Designing a nanobody against TsaE

The target is the tRNA threonylcarbamoyladenosine biosynthesis protein TsaE from Alphaproteobacteria.

Target sequence: METWGASELAGEAETAAAARRLAPLLRPGDCLLLSGEIGAGKSTFARALIRAALGDEEAEVPSPTFTLVQPYAAPVAEIWHADLYRLGDPGEVAELGLWEALEDGAICLIEWPERLEGSTPVGALHLHLQAGEHAHRLALSGPQAWRDRLEAAFDPV

Starting nanobody, numbered sequentially rather than by an antibody scheme: QVQLQESGGGLVQAGGSLRLSCTYSGQTSSIIELGWFRQAPGKERETVATILVRTNFPQYADAVKGRFTISRDNAKDTVYLEMNSLKPEDTAVYYCASQSRSSGGGDFNNWGQGTQVTVSS

Folding the sequences together gives this model.
């Protein structure tokens, strides 16, 4: 599976707009893997996605400093925002109950999915933010079902 | 519409232990997260520990890891904070709080009135 969707992101407003395009398409049990370097806009994207899913642009979406998971009660489903930067090893994910929550219909938004070392749900959407010459780029990959769901919202590659 | 009431605060010597209790009532099936917070005089309120209701997974501030334990008794609608190896720096008003589905947002939106914990040196 190669990248099949993209969006060019000139600044924080464009990063937030991309997240807002995705939010109404979320369903219970979705898993989203958000990767990219520090400073690539991951936190801006995550915050905007959660606020849009909540229907509240003023919602508090704190940066997890010493927690791995922050839950949010969105109308579509409970959203678990996980930041795995500090994850010791992939086995600790089972102790969090992240996959249990996903199976129960929570939406899991996971930053630093590289810390899972390939132990990711088969049906996950992969969202990669990378720095460009004058802007950042959001690249989308994942199963055909995700591609079909998102086709109208993001440019084909 | 979740009501929270703390109890178990008091005066304790440094190195001692104390257990706080918080009973919750009302629309309790809507709760997704419970937490303990504290505020010392002249300081901002800070997170001490939270528990994810779906999985009972606890999360701790660095300052209390290894000394404090958050737990839940679902049958009694009660969340606890077991505090061991207490230090004078733990002196604060301790608050119980919940995040519930009914109010939206990612914030703790229901709060107790607080219970004083004083650790003497």
């Amino acid at each position: 599976m190669e990248t099949w969707g993209a969006s060019e992101l000139a600044g924080e407003a464009e990063t937030a707009a991309a997240a807002r395009r995705l939010a109404p398409l979320l369903r219970p049990g979705d898993c989203l893997l958000l990767s990219g370097e520090i400073g690539a806009g991951k936190s801006t994207f995550a915050r905007a996605l959660i606020r849009a899913a909540l229907g509240d642009e003023e919602a508090e979406v704190p940066s997890p400093t010493f927690t791995l998971v922050q839950p949010y009660a969105a109308p579509v489903a409970e959203i678990w925002h996980a930041d795995l930067y500090r994850l010791g090893d992939p086995g600790e994910v089972a102790e969090l109950g992240l996959w249990e929550a996903l199976e129960d219909g929570a939406i899991c938004l996971i930053e630093w999915p590289e810390r899972l070392e390939g132990s990711t749900p088969v049906g996950a959407l992969h969202l990669h933010l990378q720095a460009g010459e004058h802007a950042h780029r959001l690249a989308l990959s994942g199963p055909q079902a995700w591609r079909d769901r998102l086709e109208a919202a993001f440019d084909p590659v | 519409q979740v009501q929270l009431q703390e109890s178990g605060g008091g005066l304790v010597q440094a190195g001692g232990s104390l257990r706080l209790s918080c009973t919750y009532s009302g629309q309790t099936s809507s709760i997704i997260e419970l937490g303990w917070f504290r505020q010392a005089p002249g300081k901002e309120r800070e997170t001490v520990a939270t528990i994810l209701v779906r999985t009972n997974f606890p999360q701790y501030a660095d300052a209390v890891k290894g000394r404090f334990t958050i737990s839940r008794d679902n049958a009694k609608d009660t969340v606890y904070l077991e505090m061991n190896s207490l230090k004078p720096e733990d002196t604060a008003v301790y608050y119980c709080a919940s995040q519930s589905r009914s109010s939206g947002g990612g914030d703790f939106n229901n709060w107790g009135q607080g219970t004083q914990v004083t650790v003497s040196s």

All structures and binding outcomes here are computed predictions, with no experiment behind them.

Problem 1. Each trial is compared with the template, the best design so far. Should the binder's CDR1 substitution E33N bind worse than the template?

Solution. Yes, it is predicted to bind worse and is dropped. E33 hydrogen-bonds to target Q70 and rests against P71. With the shorter asparagine the pose shifts, and N33 lies against target T67 instead. The binder picks up contacts with target F66 and L96, but its I32 loses target Y72, A73 and E78. Side-chain reach probably matters here.

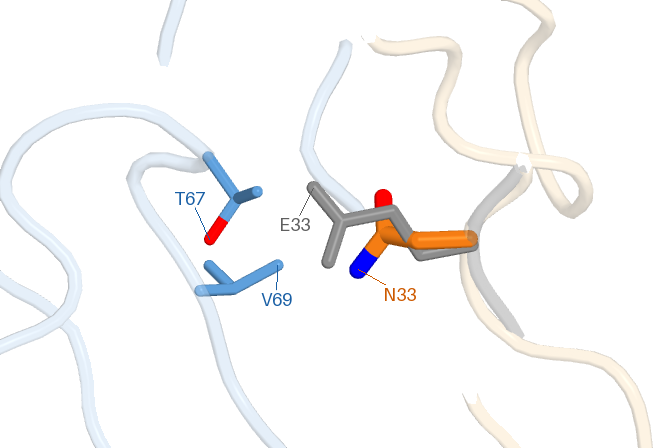
E33N near target T67 and V69, with the old binder laid onto the new pose, the old side chain gray, the new one orange and target residues blue. Dashes in these pictures mark polar contacts in a single prediction; some don't hold up in repeat predictions, and the text doesn't count them.

Problem 2. Is predicted binding impaired by Q59E in CDR2?

Solution. Yes, severely. Binder Q59 lies against target T67 and V69 and hydrogen-bonds to the backbone of L68 and V69. The variant has no reliable pose. Glutamate has nearly the same shape but cannot donate a hydrogen bond, and its charge is probably costly in this snug position.

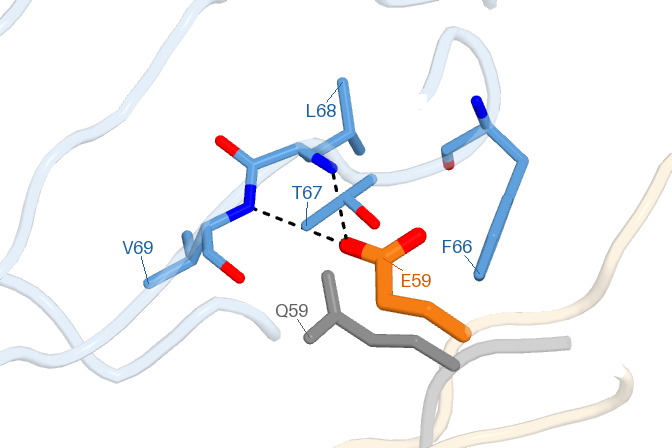
Q59E with target F66, T67, L68 and V69.

Problem 3. Is G105W in CDR3 a predicted gain, a loss or neutral?

Solution. A large loss. Binder G105 only grazes target L54, D56 and A59, and with tryptophan the model cannot place the binder confidently. The ring may be too bulky, or the loop may need glycine's flexibility.

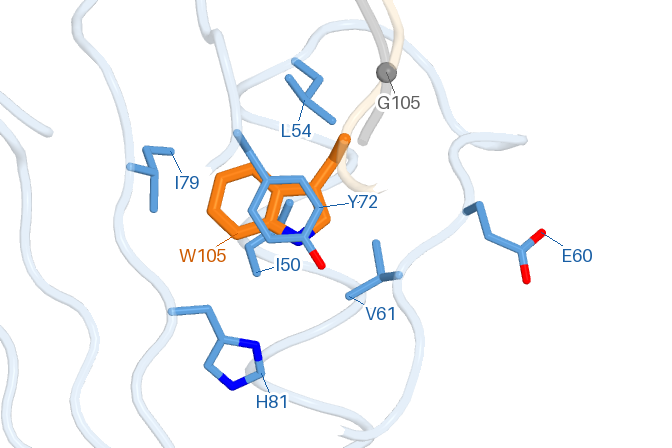
G105W laid onto the earlier design's pose, near target L54, E60 and Y72.

Problem 4. Should D107R in CDR3 bind worse than the template?

Solution. No, it is expected to bind about the same, and the template stays. Binder D107 sits against target E60, placing like charges together. R107 lies against target Q70 and Y72 instead, and binder Q99 gains a hydrogen bond to the backbone of target A73. However, binder E33 loses its bond to target Q70, and binder T55 leaves target W80. The gains and losses seem to cancel.

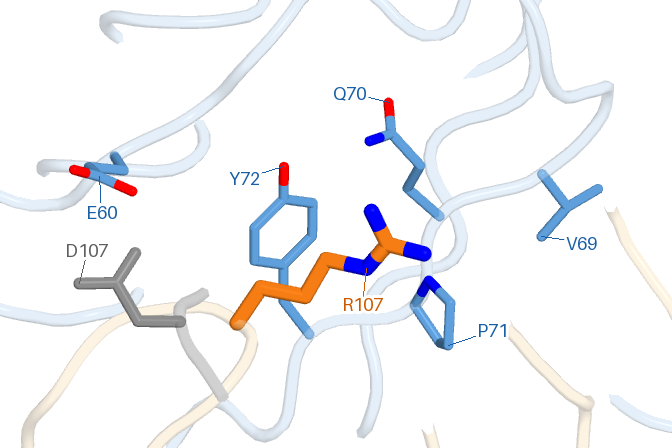
D107R with target E60, Q70 and Y72.

Problem 5. Is predicted binding impaired by L52R, T55L and Q59D in CDR2, together with G106Y in CDR3?

Solution. Yes, greatly, and no dependable pose emerges. In the template, binder L52 covers target V69, P71 and W80, T55 meets W80 and G97, Q59 bonds to the target backbone, and G106 brushes the target around E60. Arginine on a hydrophobic patch is one suspect, and another acid at position 59 is a second, but the trial cannot separate them from the rest.

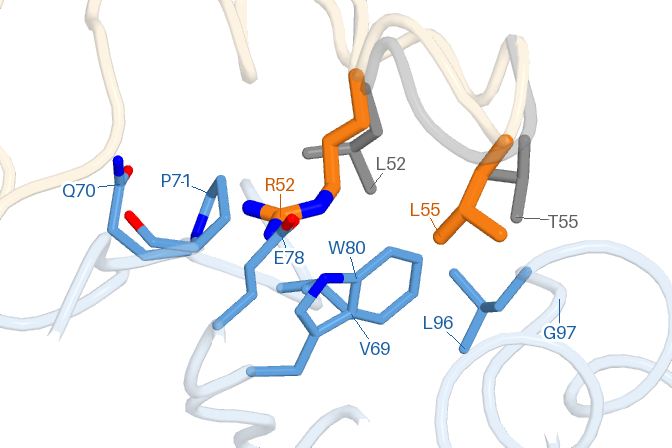
T55L and L52R laid onto the earlier design's pose, near target V69, P71, W80 and G97.

Problem 6. Do T55I and F57Y in CDR2, with S100Y and G105D in CDR3, make a predicted gain, a loss or neither?

Solution. A large loss, with the pose left uncertain. Binder T55 and F57 normally contact target W80 and the stretch from E95 to G97, while S100 and G105 touch the target only lightly. Aspartate at 105 could be repelled by target D56, or the added bulk could crowd the interface. No single substitution can be blamed.

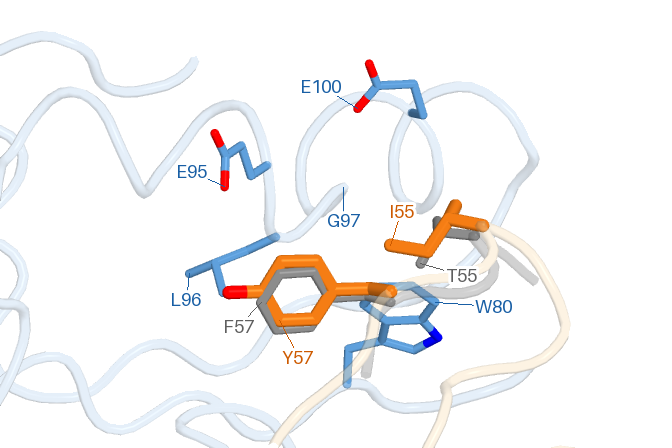
T55I and F57Y with target W80, E95, L96 and G97.

Problem 7. Should F57Y alone bind worse than the template?

Solution. No, the prediction is about the same, and F57 stays. The binder's phenylalanine rests on E95 and L96 in a target helix. Tyrosine keeps L96 but not E95, and binder T55 loses target W80. The hydroxyl appears tolerated, so it is unlikely to explain the previous trial by itself.

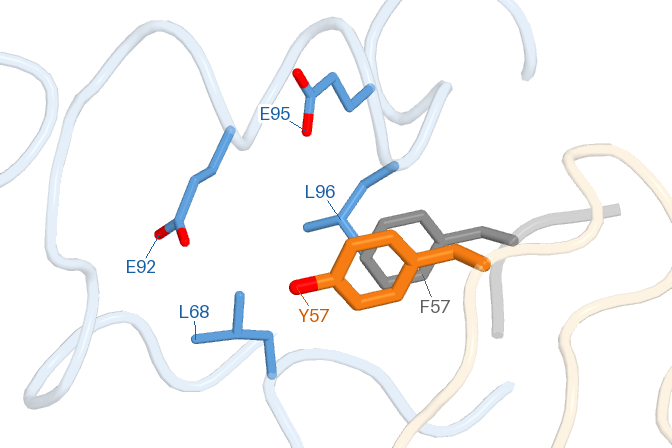
F57Y with target E95 and L96.

Problem 8. Is predicted binding impaired by I32L in CDR1, L52A in CDR2, and G106F and D107F in CDR3?

Solution. Yes, heavily, and the complex cannot be modelled with confidence. Binder I32 and L52 normally cover the target's strands around P71, while G106 and D107 sit by target E60. Alanine may leave a gap over target V69 and W80, and adjacent phenylalanines may crowd CDR3. The individual effects remain unknown.

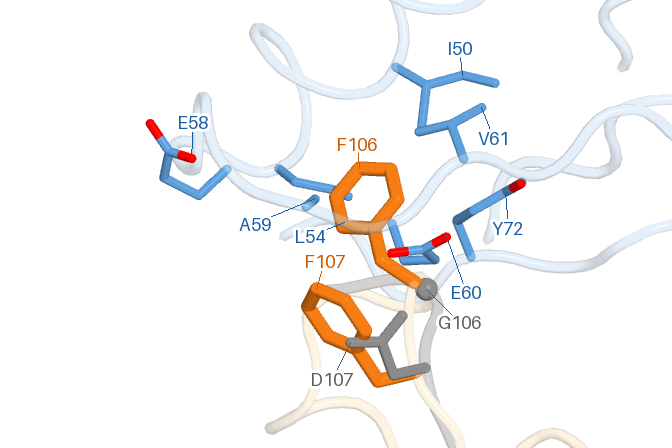
G106F and D107F laid onto the earlier design's pose, near target L54, E60 and Y72.

Problem 9. Is R54K in CDR2 a predicted gain, a loss or neutral?

Solution. A loss. Binder R54 forms salt bridges with target E78 and D104 and lies against W80 and A101. Lysine keeps the charge, yet gives no reliable pose. Arginine's broad, flat guanidinium group is probably better at spanning the acids beside the tryptophan ring.

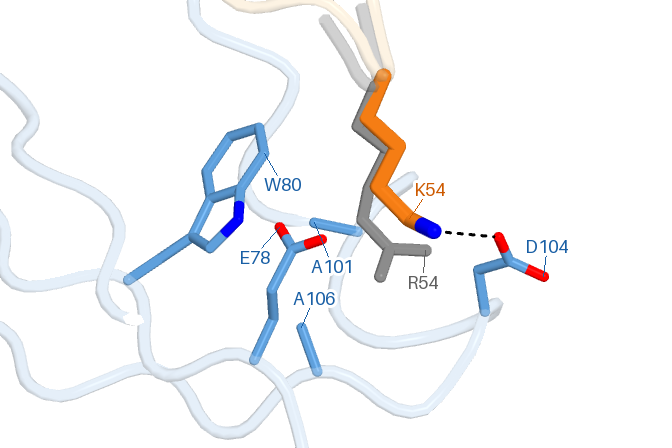
R54K with target E78, W80, A101 and D104.

Problem 10. Should a binder with I32Y in CDR1, R54N in CDR2, and R101N and G106K in CDR3 bind worse than the template?

Solution. Yes, it is predicted to bind far worse, and its placement is uncertain. Binder R54 and R101 both pair with target E78, and asparagine offers no charge to replace them. That is a plausible cause, though the larger side chains at binder positions 32, by target P71, and 106, by target E60, may contribute.

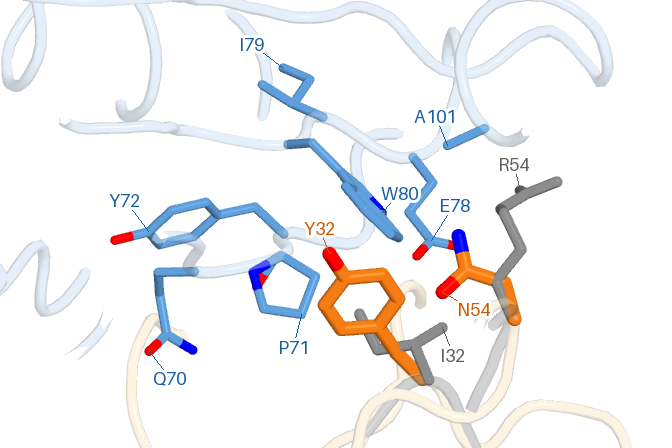
I32Y and R54N laid onto the earlier design's pose, near target P71, Y72, E78 and W80.

Problem 11. Is predicted binding impaired by R54I alone?

Solution. Yes, sharply, again without a trustworthy pose. Isoleucine might suit target W80, but it cannot pair with target E78 or D104. Since lysine costs less, the inference is that charge supplies part of arginine's value and shape supplies more on top of it.

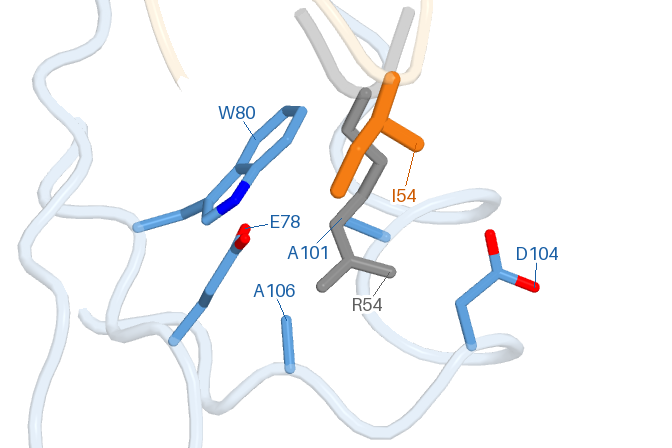
R54I with target E78, W80, A101 and D104.

Problem 12. Is G104R in CDR3 a predicted gain, a loss or neutral?

Solution. A gain, and this variant becomes the template. Binder G104 has no consistent contact, whereas arginine reaches D56 and E58 in a target loop and forms salt bridges with them. Binder T55 loses its contact with target G97. A long, positive side chain appears to exploit an acidic patch that glycine leaves unused.

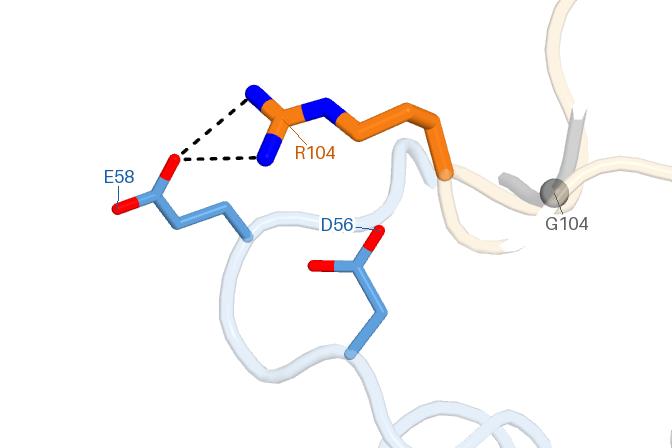
G104R with target D56 and E58, the old binder laid onto the new pose.

Problem 13. Should S103L in CDR3 bind worse than the template?

Solution. Yes, it is expected to bind far worse, and no convincing pose is found. Binder S103 makes no lasting contact with the target, so the contacts do not explain this result. Leucine might alter the shape of the loop that carries R104.

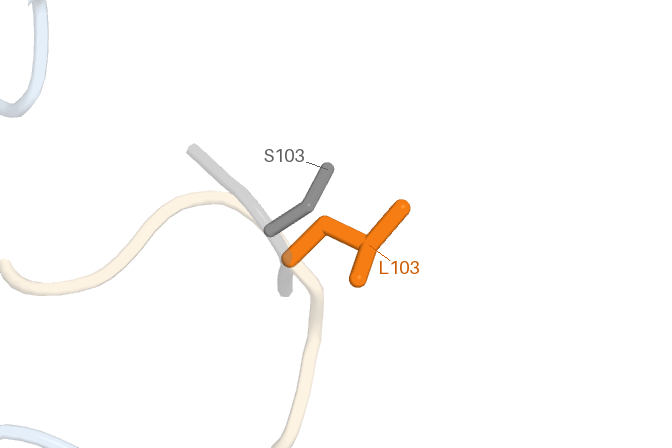
S103L, with no target residue close enough to be drawn.

Problem 14. Is predicted binding impaired by E33Q in CDR1?

Solution. Not at all; it is enhanced, and Q33 joins the template. Like glutamate, glutamine rests on target P71. It gives up the hydrogen bond to target Q70, which binder Q99 now engages instead. Shedding a negative charge may help against this acidic target. Asparagine is also neutral but fares worse, so keeping the length probably matters too.

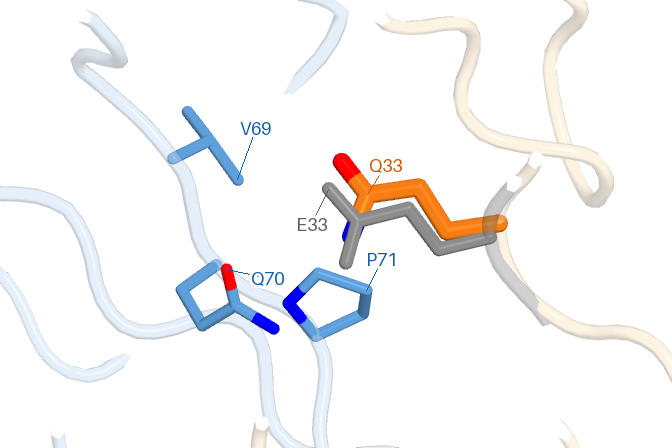
E33Q with target V69, Q70 and P71.

Problem 15. Is F57W in CDR2 a predicted gain, a loss or neutral?

Solution. Neutral, so F57 remains. Tryptophan lies against target E95 and L96 just as phenylalanine does. Taken with the tyrosine result, this suggests that the site accepts various aromatic rings without rewarding extra size.

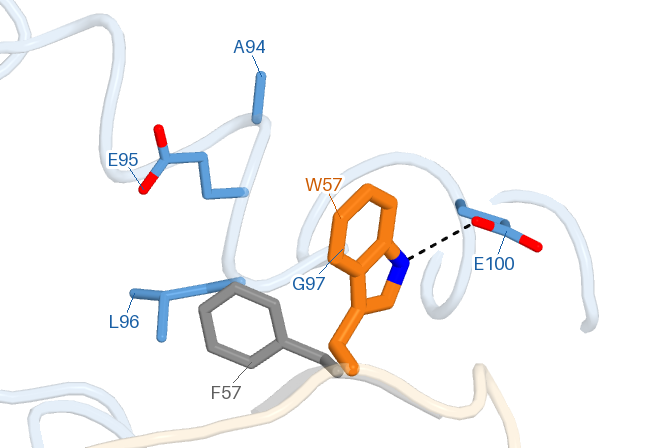
F57W with target E95, L96 and G97.

Problem 16. Should T28I and I32L in CDR1, with L52I and T55S in CDR2, bind worse than the template?

Solution. No, the variant is predicted to bind better, and all four substitutions enter the template. Binder position 28 has no stable contact before or after. L32 keeps target P71 and Y72 and adds E78, which I32 no longer touches in the outgoing template. I52 covers the same target patch as leucine, and S55 keeps target W80 while giving up E100.

Elsewhere, binder Q33 trades its contact with target P71 for a hydrogen bond to Q70, and binder Q59 reaches target F66. Binder R54 leaves target A101, and binder G106 loses a backbone bond to target Q70. These conservative changes may refine the fit, but none can take the credit alone.

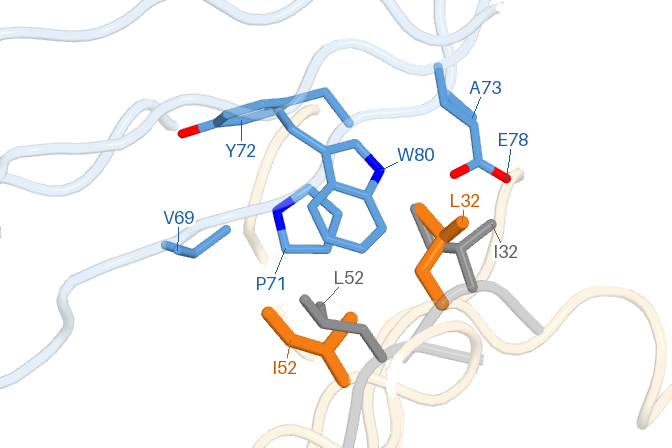
I32L and L52I with target V69, P71, Y72, E78 and W80.

Problem 17. Is predicted binding impaired by I52V and F57Y in CDR2, together with R104N and G105A in CDR3?

Solution. Yes, badly, and the template stands. The smaller binder V52 keeps target P71 and W80 but loses V69, and Y57 loses target E95. Binder N104 only skims target E60, giving up arginine's backbone bond to it and the salt bridges with D56 and E58. Binder A105 presses on target P62 and Y72, where glycine makes only glancing contacts.

Binder Q33 regains target P71, but Q33 and Q99 lose their hydrogen bonds to the target's strand. Removing R104 is a likely contributor, given trial 12, though this combination does not isolate it.

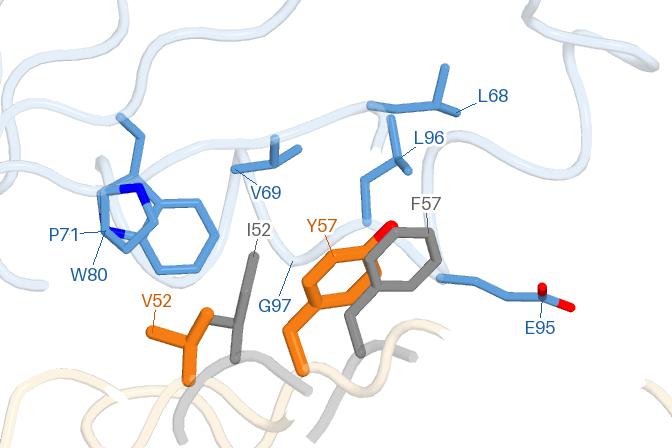
F57Y and I52V with target V69, P71, W80, E95 and L96.

The best design comes from trial 16. It carries T28I, I32L, E33Q, L52I, T55S and G104R, has a confidently modelled interface, and is predicted to bind far better than the start.

Final sequence: QVQLQESGGGLVQAGGSLRLSCTYSGQISSILQLGWFRQAPGKERETVATIIVRSNFPQYADAVKGRFTISRDNAKDTVYLEMNSLKPEDTAVYYCASQSRSSRGGDFNNWGQGTQVTVSS

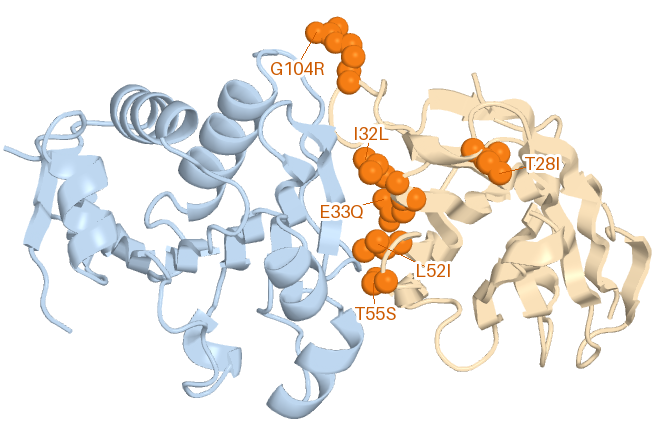
The whole final complex, with the target pale blue, the binder pale orange and the side chains that differ from the start as orange spheres.

For this target, the predictions favor a hydrophobic center flanked by arginines. Leucine or isoleucine at binder positions 32 and 52 covers target V69, P71, Y72 and W80. A small serine or threonine at 55 sits beside target W80, and an aromatic ring at 57 meets target L96. Binder R54 pairs with target E78 and D104, binder R101 with target E78, and binder R104 with target D56 and E58.

Glutamines at binder positions 33, 59 and 99 supply hydrogen bonds to target Q70 and the neighboring backbone. The binder's framework also takes part, with T47 against target F66 and D62 paired with target R86.

The predictions argue against replacing binder R54, even with lysine, shortening the side chain at 33, or putting an acid at 59. They also disfavor leucine at 103 and tryptophan at 105, so keep the residues around binder R104 small.